# Design review of a minibinder against the antitoxin HipB

The target was HipB, an HTH-type transcriptional regulator and antitoxin from Enterobacterales.

Target sequence: MKITNAKQLSNRMQDIRLSQGLSQEKIAKQIGLRQGTVSNFEKNPETTKLETFFKLLSVLELEIELKPRRPTKAEDSQGGWEHEW

Starting binder: SMNVEDITLDGFFELIRALADDTTTTNDDTITTTVTITTKDGDEIILGEVTTTNNDTTTTTRVEDPEDLLRLLFEILRRLG

Co-folded model of the target and the binder:
């Protein structure tokens, strides 16, 4: 699943929060934010500070990872890509 | 020099996009680094991909702080310049 902007991301994180049965107020209290800060993230995430974003990730048990992927020589075989050129 | 506390989520996506645009090579000398969010169940949300011309590392790096994330992304950018 690929997300390319802040609003798509906040919608996905809202879905995750709801799936965990968590209210905005409950997660805000856990990380020292006001409930209005969480509400604003879910409505208008573009201006949310990156530091606040990381706190929200933490409370939802989400992790950011940088995953290096080396291109394979033969492209991971999508069926029949066996060229000898 | 940049104040991490002033960086917004929109600015973060602009940085990822700028790094992706700067690294459009697709040959064997490139490593694609994916910025992802991983759920507890192991699902991945892909935020962006950055390609470098250096084979620096093949290990996954977990990022717990915005400063660490920005430092790693700017390190990649510096190597591209």
């Amino acid at each position: 699943m690929k997300i390319t902007n802040a609003k798509q991301l906040s919608n996905r994180m809202q879905d995750i929060r709801l799936s965990q049965g968590l209210s905005q107020e409950k997660i805000a209290k856990q990380i020292g934010l006001r409930q209005g800060t969480v509400s604003n993230f879910e409505k208008n995430p573009e201006t949310t500070k990156l530091e606040t974003f990381f706190k929200l990730l933490s409370v939802l048990e989400l992790e950011i990872e940088l995953k290096p992927r080396r291109p394979t020589k033969a492209e991971d075989s999508q069926g029949g890509w066996e060229h000898e050129w | 020099s940049m104040n991490v506390e002033d960086i917004t989520l929109d600015g973060f996506f602009e940085l990822i996009r700028a790094l992706a645009d700067d690294t459009t090579t697709t040959n064997d000398d490139t490593i694609t680094t994916t910025v992802t969010i991983t759920t507890k169940d192991g699902d991945e949300i892909i935020l962006g991909e950055v390609t470098t011309t250096n084979n620096d590392t093949t290990t996954t790096t977990r990022v717990e702080d915005p400063e660490d994330l920005l430092r790693l992304l700017f390190e990649i950018l510096r190597r591209l310049g």

All structures and binding changes described here were computed, and none was measured.

Step 1. T36V+E64R changed the binder's first-strand Thr36, hydrogen-bonded to the backbone of target Glu65, and its loop residue Glu64, which grazed target Phe54. The pair was predicted to be tolerated, without gain, and the starting binder remained the working design. Val36 kept the backbone pairing and lay against target Glu65 and Lys67, perhaps offsetting the lost hydroxyl bond.

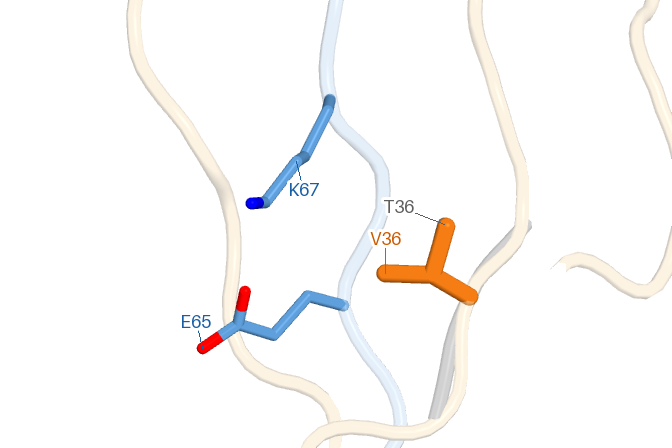
T36V beside target Glu65 and Lys67, with the old side chain gray, the new one orange and target residues blue. Here and below, any dashes link polar atoms that lie close in one sampled model; the description keeps to bonds found in a majority of the models.

Step 2. F13Y+V63F altered first-helix Phe13, which rested on target Ile3 through Ala6 and Leu9, and third-strand Val63, which contacted target Phe54, Ile64 and Leu66. The modelled interface improved, and this became the working design. Tyr13 kept the ring's contacts and added a hydrogen bond to the target's Ile3 backbone, a plausible source of the gain. Phe63, still against target Leu66, may also have contributed.

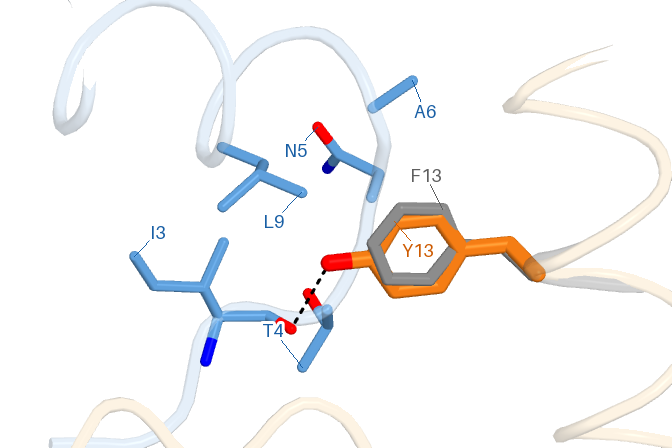
F13Y beside target Ile3, Thr4, Asn5, Ala6 and Leu9.

Step 3. T36L+D65S replaced Thr36, now against target Lys67, and loop residue Asp65, at the fringe of target Phe54. Predicted binding hardly moved, and neither swap was kept. Leu36 behaved like the earlier valine, suggesting that backbone pairing mattered more here than the side chain.

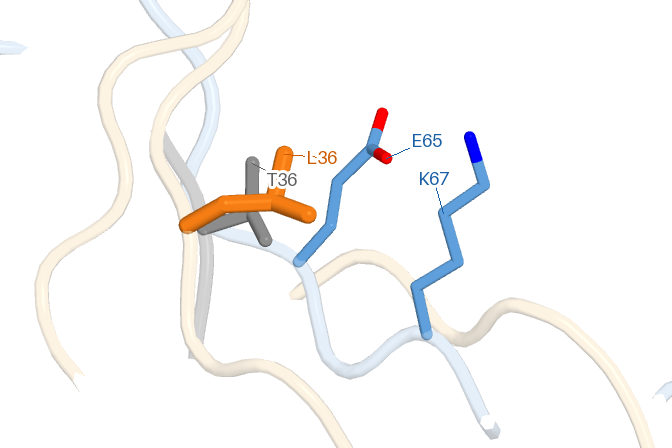
T36L beside target Glu65 and Lys67.

Step 4. T8L+T30Y+L47M changed loop residue Thr8, bonded to the target's Glu46 backbone and touching its Thr47; Thr30, which had no stable contact; and second-strand Leu47, against target Leu9. The set was predicted to be severely damaging and was dropped. No reliable binding arrangement emerged, leaving the cause uncertain.

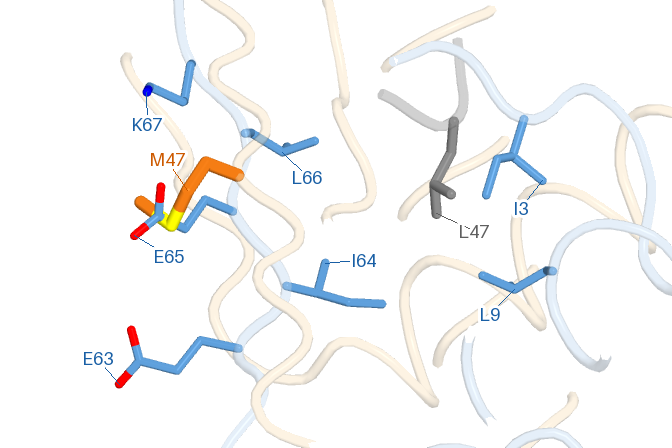
L47M near target Ile3, Leu9 and Glu63 through Lys67, with the variant laid onto the earlier pose.

Step 5. D6Q+Y13F+R62W replaced Asp6, marginally near target Lys49; Tyr13, bonded to target Ile3; and third-strand Arg62, salt-bridged to target Glu63 and Glu65. These swaps were expected to hurt and were set aside. Phe13 lost the hydrogen bond, and Trp62 covered the glutamates without complementing their charge. Either loss could have been responsible.

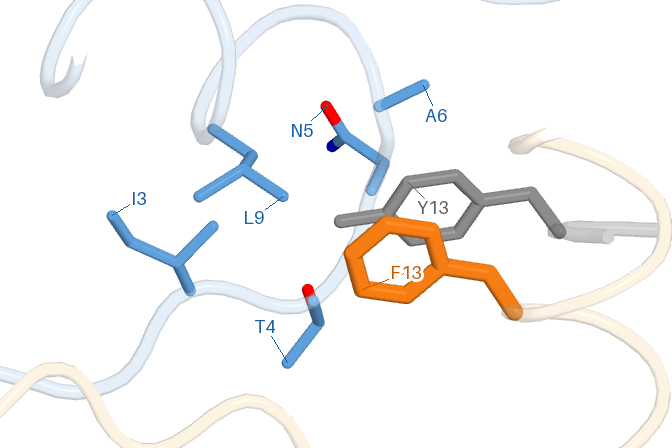
Y13F against target Ile3 through Ala6 and Leu9.

Step 6. D6E+Y13F+T38R revisited Asp6 near target Lys49 and Tyr13 at target Ile3, and changed first-strand Thr38, hydrogen-bonded to target Glu65. The modelled interface held level, so the working design stood. Glu6 formed a salt bridge with target Lys49 and Arg38 with target Glu65, which may have compensated for the missing tyrosine hydroxyl.

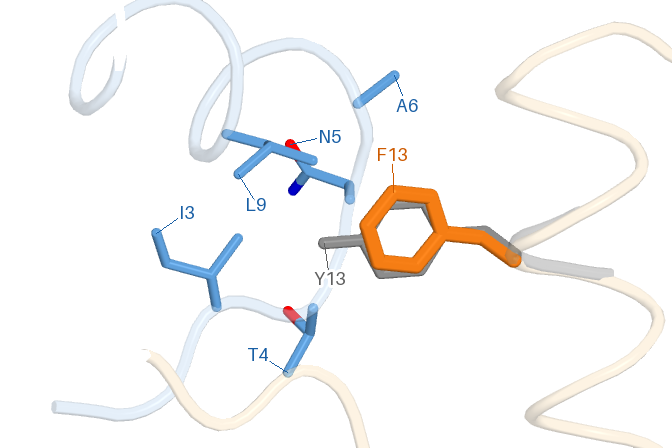
Y13F next to target Ile3 through Ala6 and Leu9.

Step 7. T33I+T36L+F63L changed first-strand Thr33, spanning target Leu66 through Pro68; Thr36, beside target Lys67; and Phe63, on target Leu66. The combination was predicted to weaken binding and was not kept. Ile33 touched only Leu66, while Leu63 retained its predecessor's contacts. Since T36L had been tolerated earlier, positions 33 and 63 were the likelier causes.

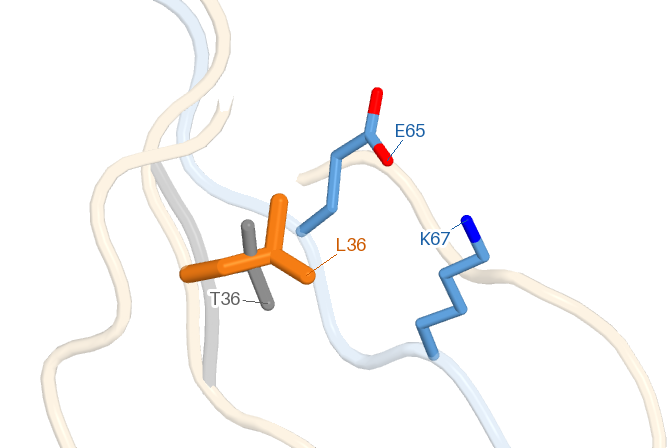
T36L alongside target Glu65 and Lys67.

Step 8. D6E+T8V+L69K replaced Asp6 near target Lys49, Thr8 at target Glu46 and Thr47, and second-helix Leu69, against target Ile64 and Leu66. The modelled interface deteriorated, and the swaps were discarded. Glu6 formed no salt bridge this time, Val8 could not donate threonine's side-chain hydrogen bond, and Lys69 made no lasting contact. A charge probably suited that nonpolar patch poorly.

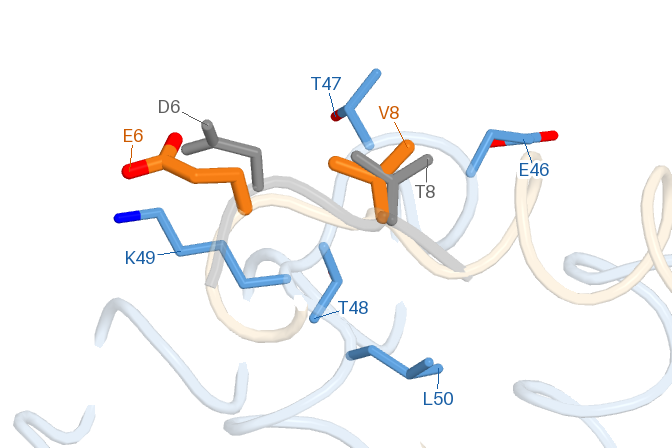
T8V and D6E near target Glu46 through Leu50.

Step 9. I7M+F12N+I45V changed loop residue Ile7 and first-helix Phe12, both on target Leu50, with Phe12 also reaching target Ile64, and second-strand Ile45, on target Ile3. Binding was predicted to weaken sharply, and the variant was dropped. It could not be placed with confidence. Exchanging a large nonpolar ring for asparagine was a plausible, unisolated cause.

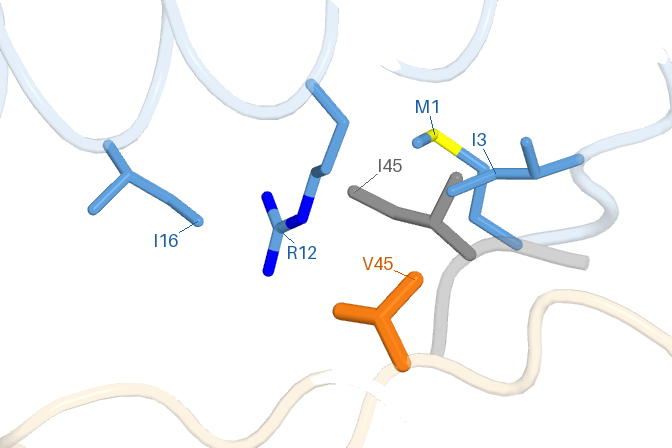
I45V near target Met1, Ile3, Arg12 and Ile16.

Step 10. T33Q+T34D+I45N replaced Thr33, along target Leu66 through Pro68; Thr34, bonded to the target's Lys67 backbone; and Ile45, on target Ile3. The set was expected to hurt and went no further. Asp34 gained a salt bridge to target Arg69 and Asn45 a hydrogen bond to target Arg12, but Gln33 left target Leu66. The new polar contacts apparently did not repay the lost packing.

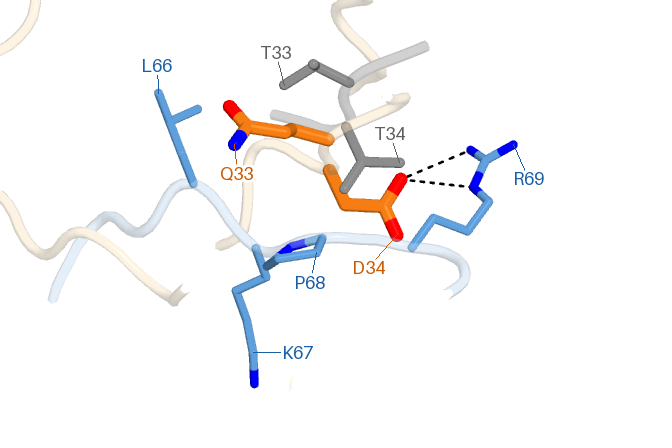
T34D and T33Q beside target Leu66 through Arg69.

Step 11. I31L+E64Y+L69A changed Ile31 and Glu64, in slight contact with target Pro68 and Phe54 respectively, and Leu69, on target Ile64 and Leu66. All three together were predicted to be tolerated, and the working design was unchanged. Leu31 and Tyr64 stayed peripheral, while Ala69 met target Phe54, suggesting that position 69 could shrink if it stayed nonpolar.

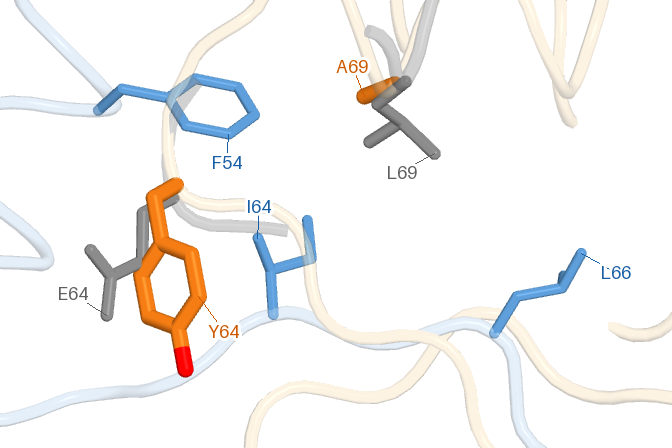
L69A and E64Y near target Phe54, Ile64 and Leu66.

Step 12. E44S+L47F+D65R replaced second-strand Glu44, salt-bridged to target Lys67; Leu47, on target Leu9; and Asp65, grazing target Phe54. The modelled interface deteriorated greatly, and nothing was kept. Ser44 offered Lys67 only a hydrogen bond, Phe47 met target Ile3 and Ile64 instead of Leu9, and binder Tyr13 lost its hydrogen bond. The bulkier ring may have displaced its neighbours.

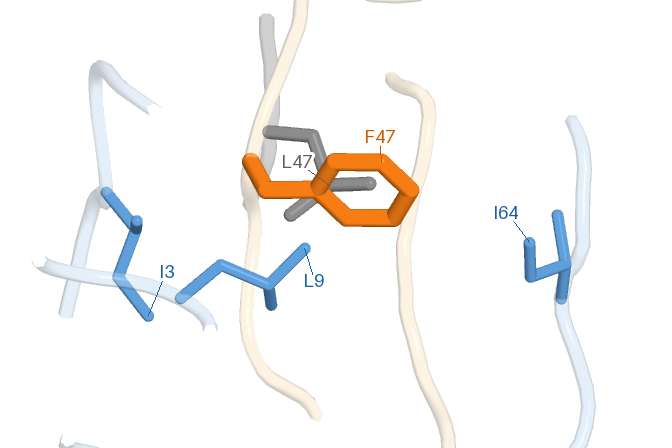
L47F among target Ile3, Leu9 and Ile64.

Step 13. I7V+L9G shortened Ile7, on target Leu50, and the binder's first-helix Leu9, nestled among target Ala6, Leu9 and Phe53. The pair was predicted to be highly damaging and was discarded. No trustworthy complex resulted. Glycine, which would empty that hydrophobic site and loosen the helix, was the stronger suspect.

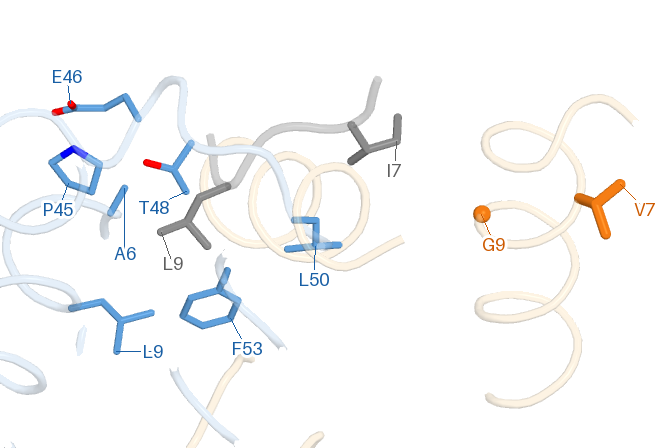
L9G and I7V near target Ala6, Leu9, Leu50 and Phe53, with the variant laid onto the earlier pose.

Step 14. T38R+T57L+T59G changed Thr38, hydrogen-bonded to target Glu65, and loop residues Thr57 and Thr59, both skimming target Leu66. The set was predicted to strengthen binding and became the working design. Arg38 again formed a salt bridge with Glu65, Leu57 settled against target Leu66 and Pro68, and Gly59 stayed peripheral. Charge pairing and added nonpolar contact probably helped, though their shares could not be separated.

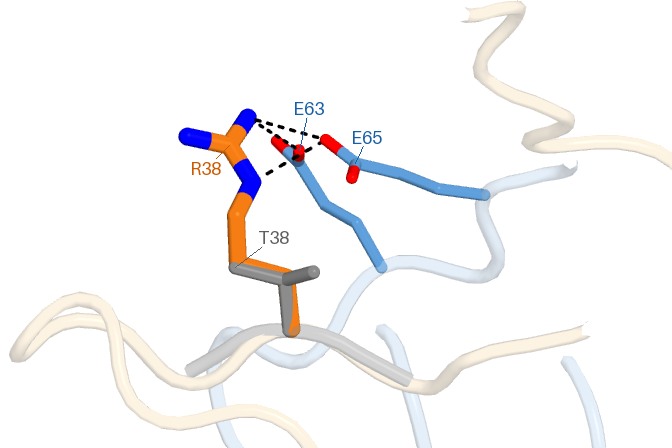
T38R beside target Glu63 and Glu65.

Step 15. Y13F+G59T+F63V restored the starting residues at Tyr13, bonded to target Ile3; Gly59, near target Leu66 and Pro68; and Phe63, now on target Ile64 and Leu66. The reversions were expected to hurt and were not adopted. The Ile3 bond vanished, Val63 packed only against Leu66, and binder Leu57 lost target Pro68, consistent with the gains from steps 2 and 14 being partly undone.

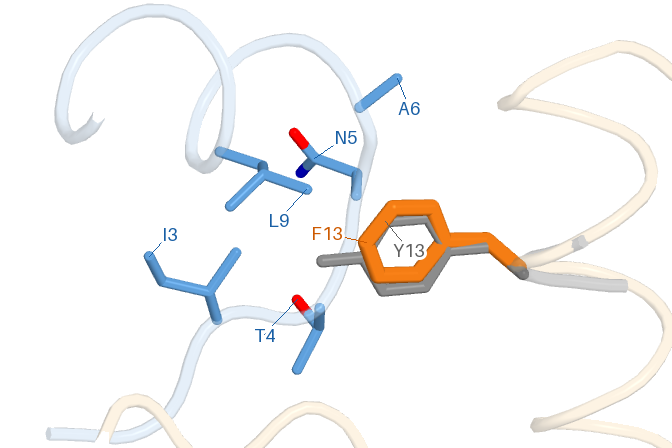
Y13F by target Ile3 through Ala6 and Leu9.

Step 16. Y13N+I37R+G48Q replaced Tyr13, on the target's N-terminal segment; first-strand Ile37, among target Leu9, Leu57, Leu62 and Ile64; and Gly48, just within reach of target Lys2. Predicted binding weakened drastically, and the variant was dropped. Its position on the target was unresolved. Removing the ring and putting a charge into a hydrophobic cluster were both likely penalties.

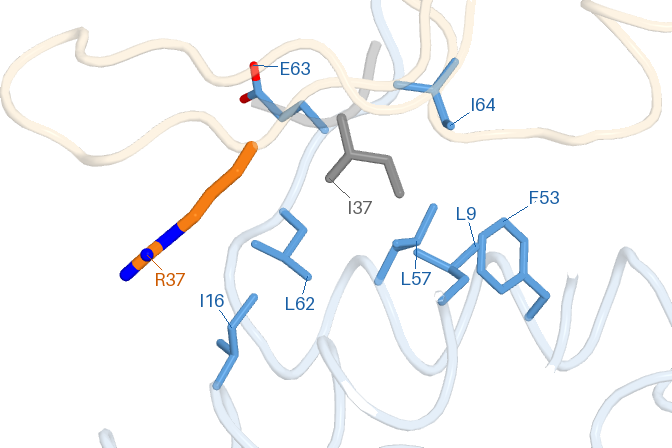
I37R near target Leu9, Leu57, Leu62 and Ile64, with the variant laid onto the earlier pose.

Step 17. T36S+L57V+L69H changed Thr36, bonded to the target's Glu65 backbone; Leu57, on target Leu66 and Pro68; and Leu69, now on target Phe54 and Leu66. The modelled interface deteriorated markedly, so the working design stayed. Ser36 retained only backbone pairing, and Val57 and His69 both lost steady contact. Uncovering the Leu66 patch probably mattered, and histidine, like lysine, may have been too polar.

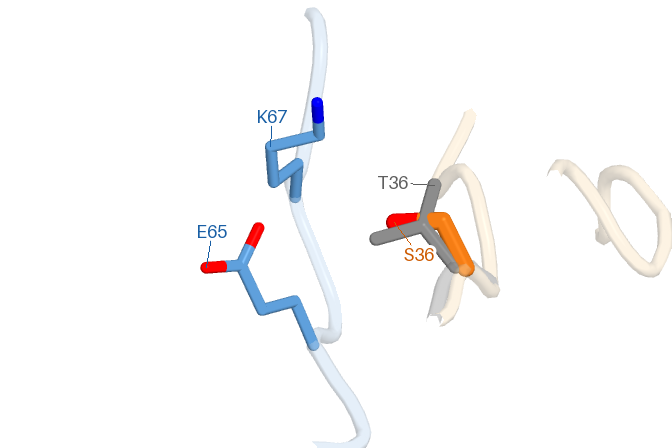
T36S beside target Glu65 and Lys67.

Step 18. Y13F+T33I+T39D replaced Tyr13 at target Ile3, Thr33 along target Leu66 through Pro68, and first-strand Thr39, against target Leu62. The set was predicted to be damaging and was left behind. Phe13 and Ile33 repeated their earlier contact losses. Asp39 scarcely reached Leu62, perhaps repelled by nearby target Glu61.

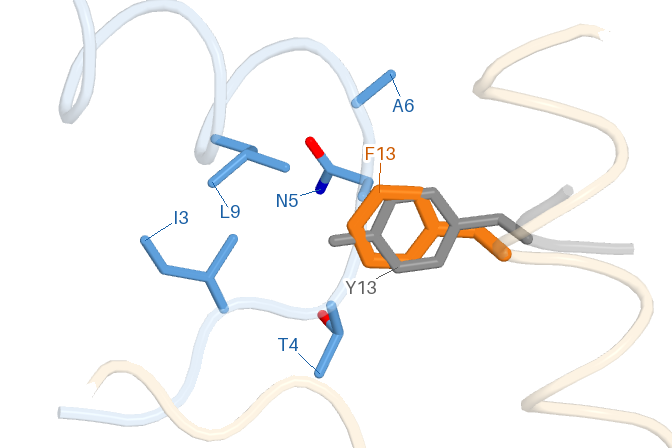
Y13F facing target Ile3 through Ala6 and Leu9.

Step 19. T32D+V35K changed first-strand Thr32, backbone-paired with target Arg69, and Val35, against target Leu66. The pair was expected to hurt badly and was not kept. Asp32 gained a salt bridge to Arg69, but Lys35 brought a charge beside Leu66, and binder Tyr13 lost target Ile3 and Leu9. The lysine may have disturbed the wider fit.

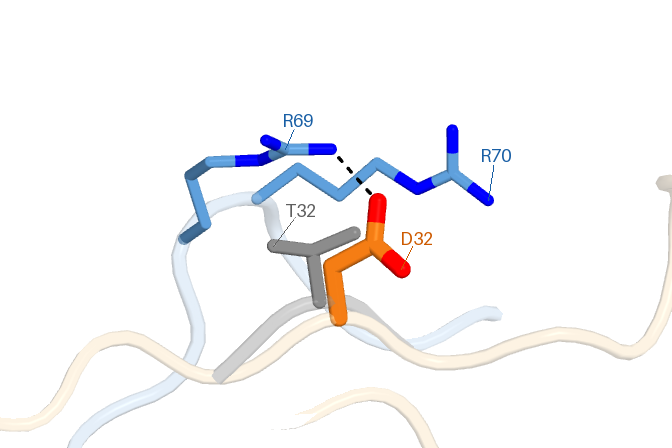
T32D near target Arg69 and Arg70, with the old binder laid onto the new pose.

The best design came from step 14 and carried F13Y+T38R+T57L+T59G+V63F. It was predicted to bind far better than the starting binder, with a confidently modelled interface.

Final binder: SMNVEDITLDGFYELIRALADDTTTTNDDTITTTVTIRTKDGDEIILGEVTTTNNDLTGTTRFEDPEDLLRLLFEILRRLG

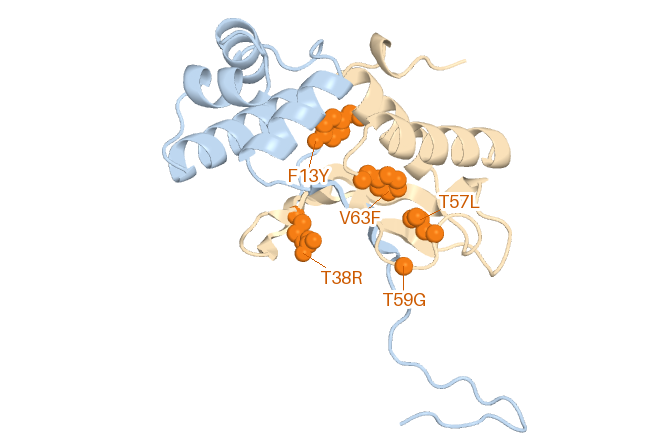
The final complex, with the target pale blue, the binder pale orange and side chains that differ from the start as orange spheres.

The predictions favored a binder whose first and third strands paired with the target's backbone between Glu63 and Arg69, supported by nonpolar packing. That packing came from binder Ile7 and Phe12 on target Leu50, binder Leu9, Ile37 and Leu47 around target Leu9, and binder Val35, Leu57, Phe63 and Leu69 around target Leu66, with alanine tolerated at 69. Polar groups appeared most useful at the edges: Tyr13 for the target's Ile3 backbone, Arg38 and Arg62 for its Glu65 and Glu63, and Glu44 for its Lys67. Threonine was the preferred residue at 8 and 33, whereas 36 and the peripheral 31 and 64 allowed variety.

Because swaps always came in groups, these preferences remained inferences. The predictions argued against charged or polar residues at binder positions 12, 35, 37 and 69, glycine at 9, larger replacements for Leu47, and trading established packing for an exposed salt bridge.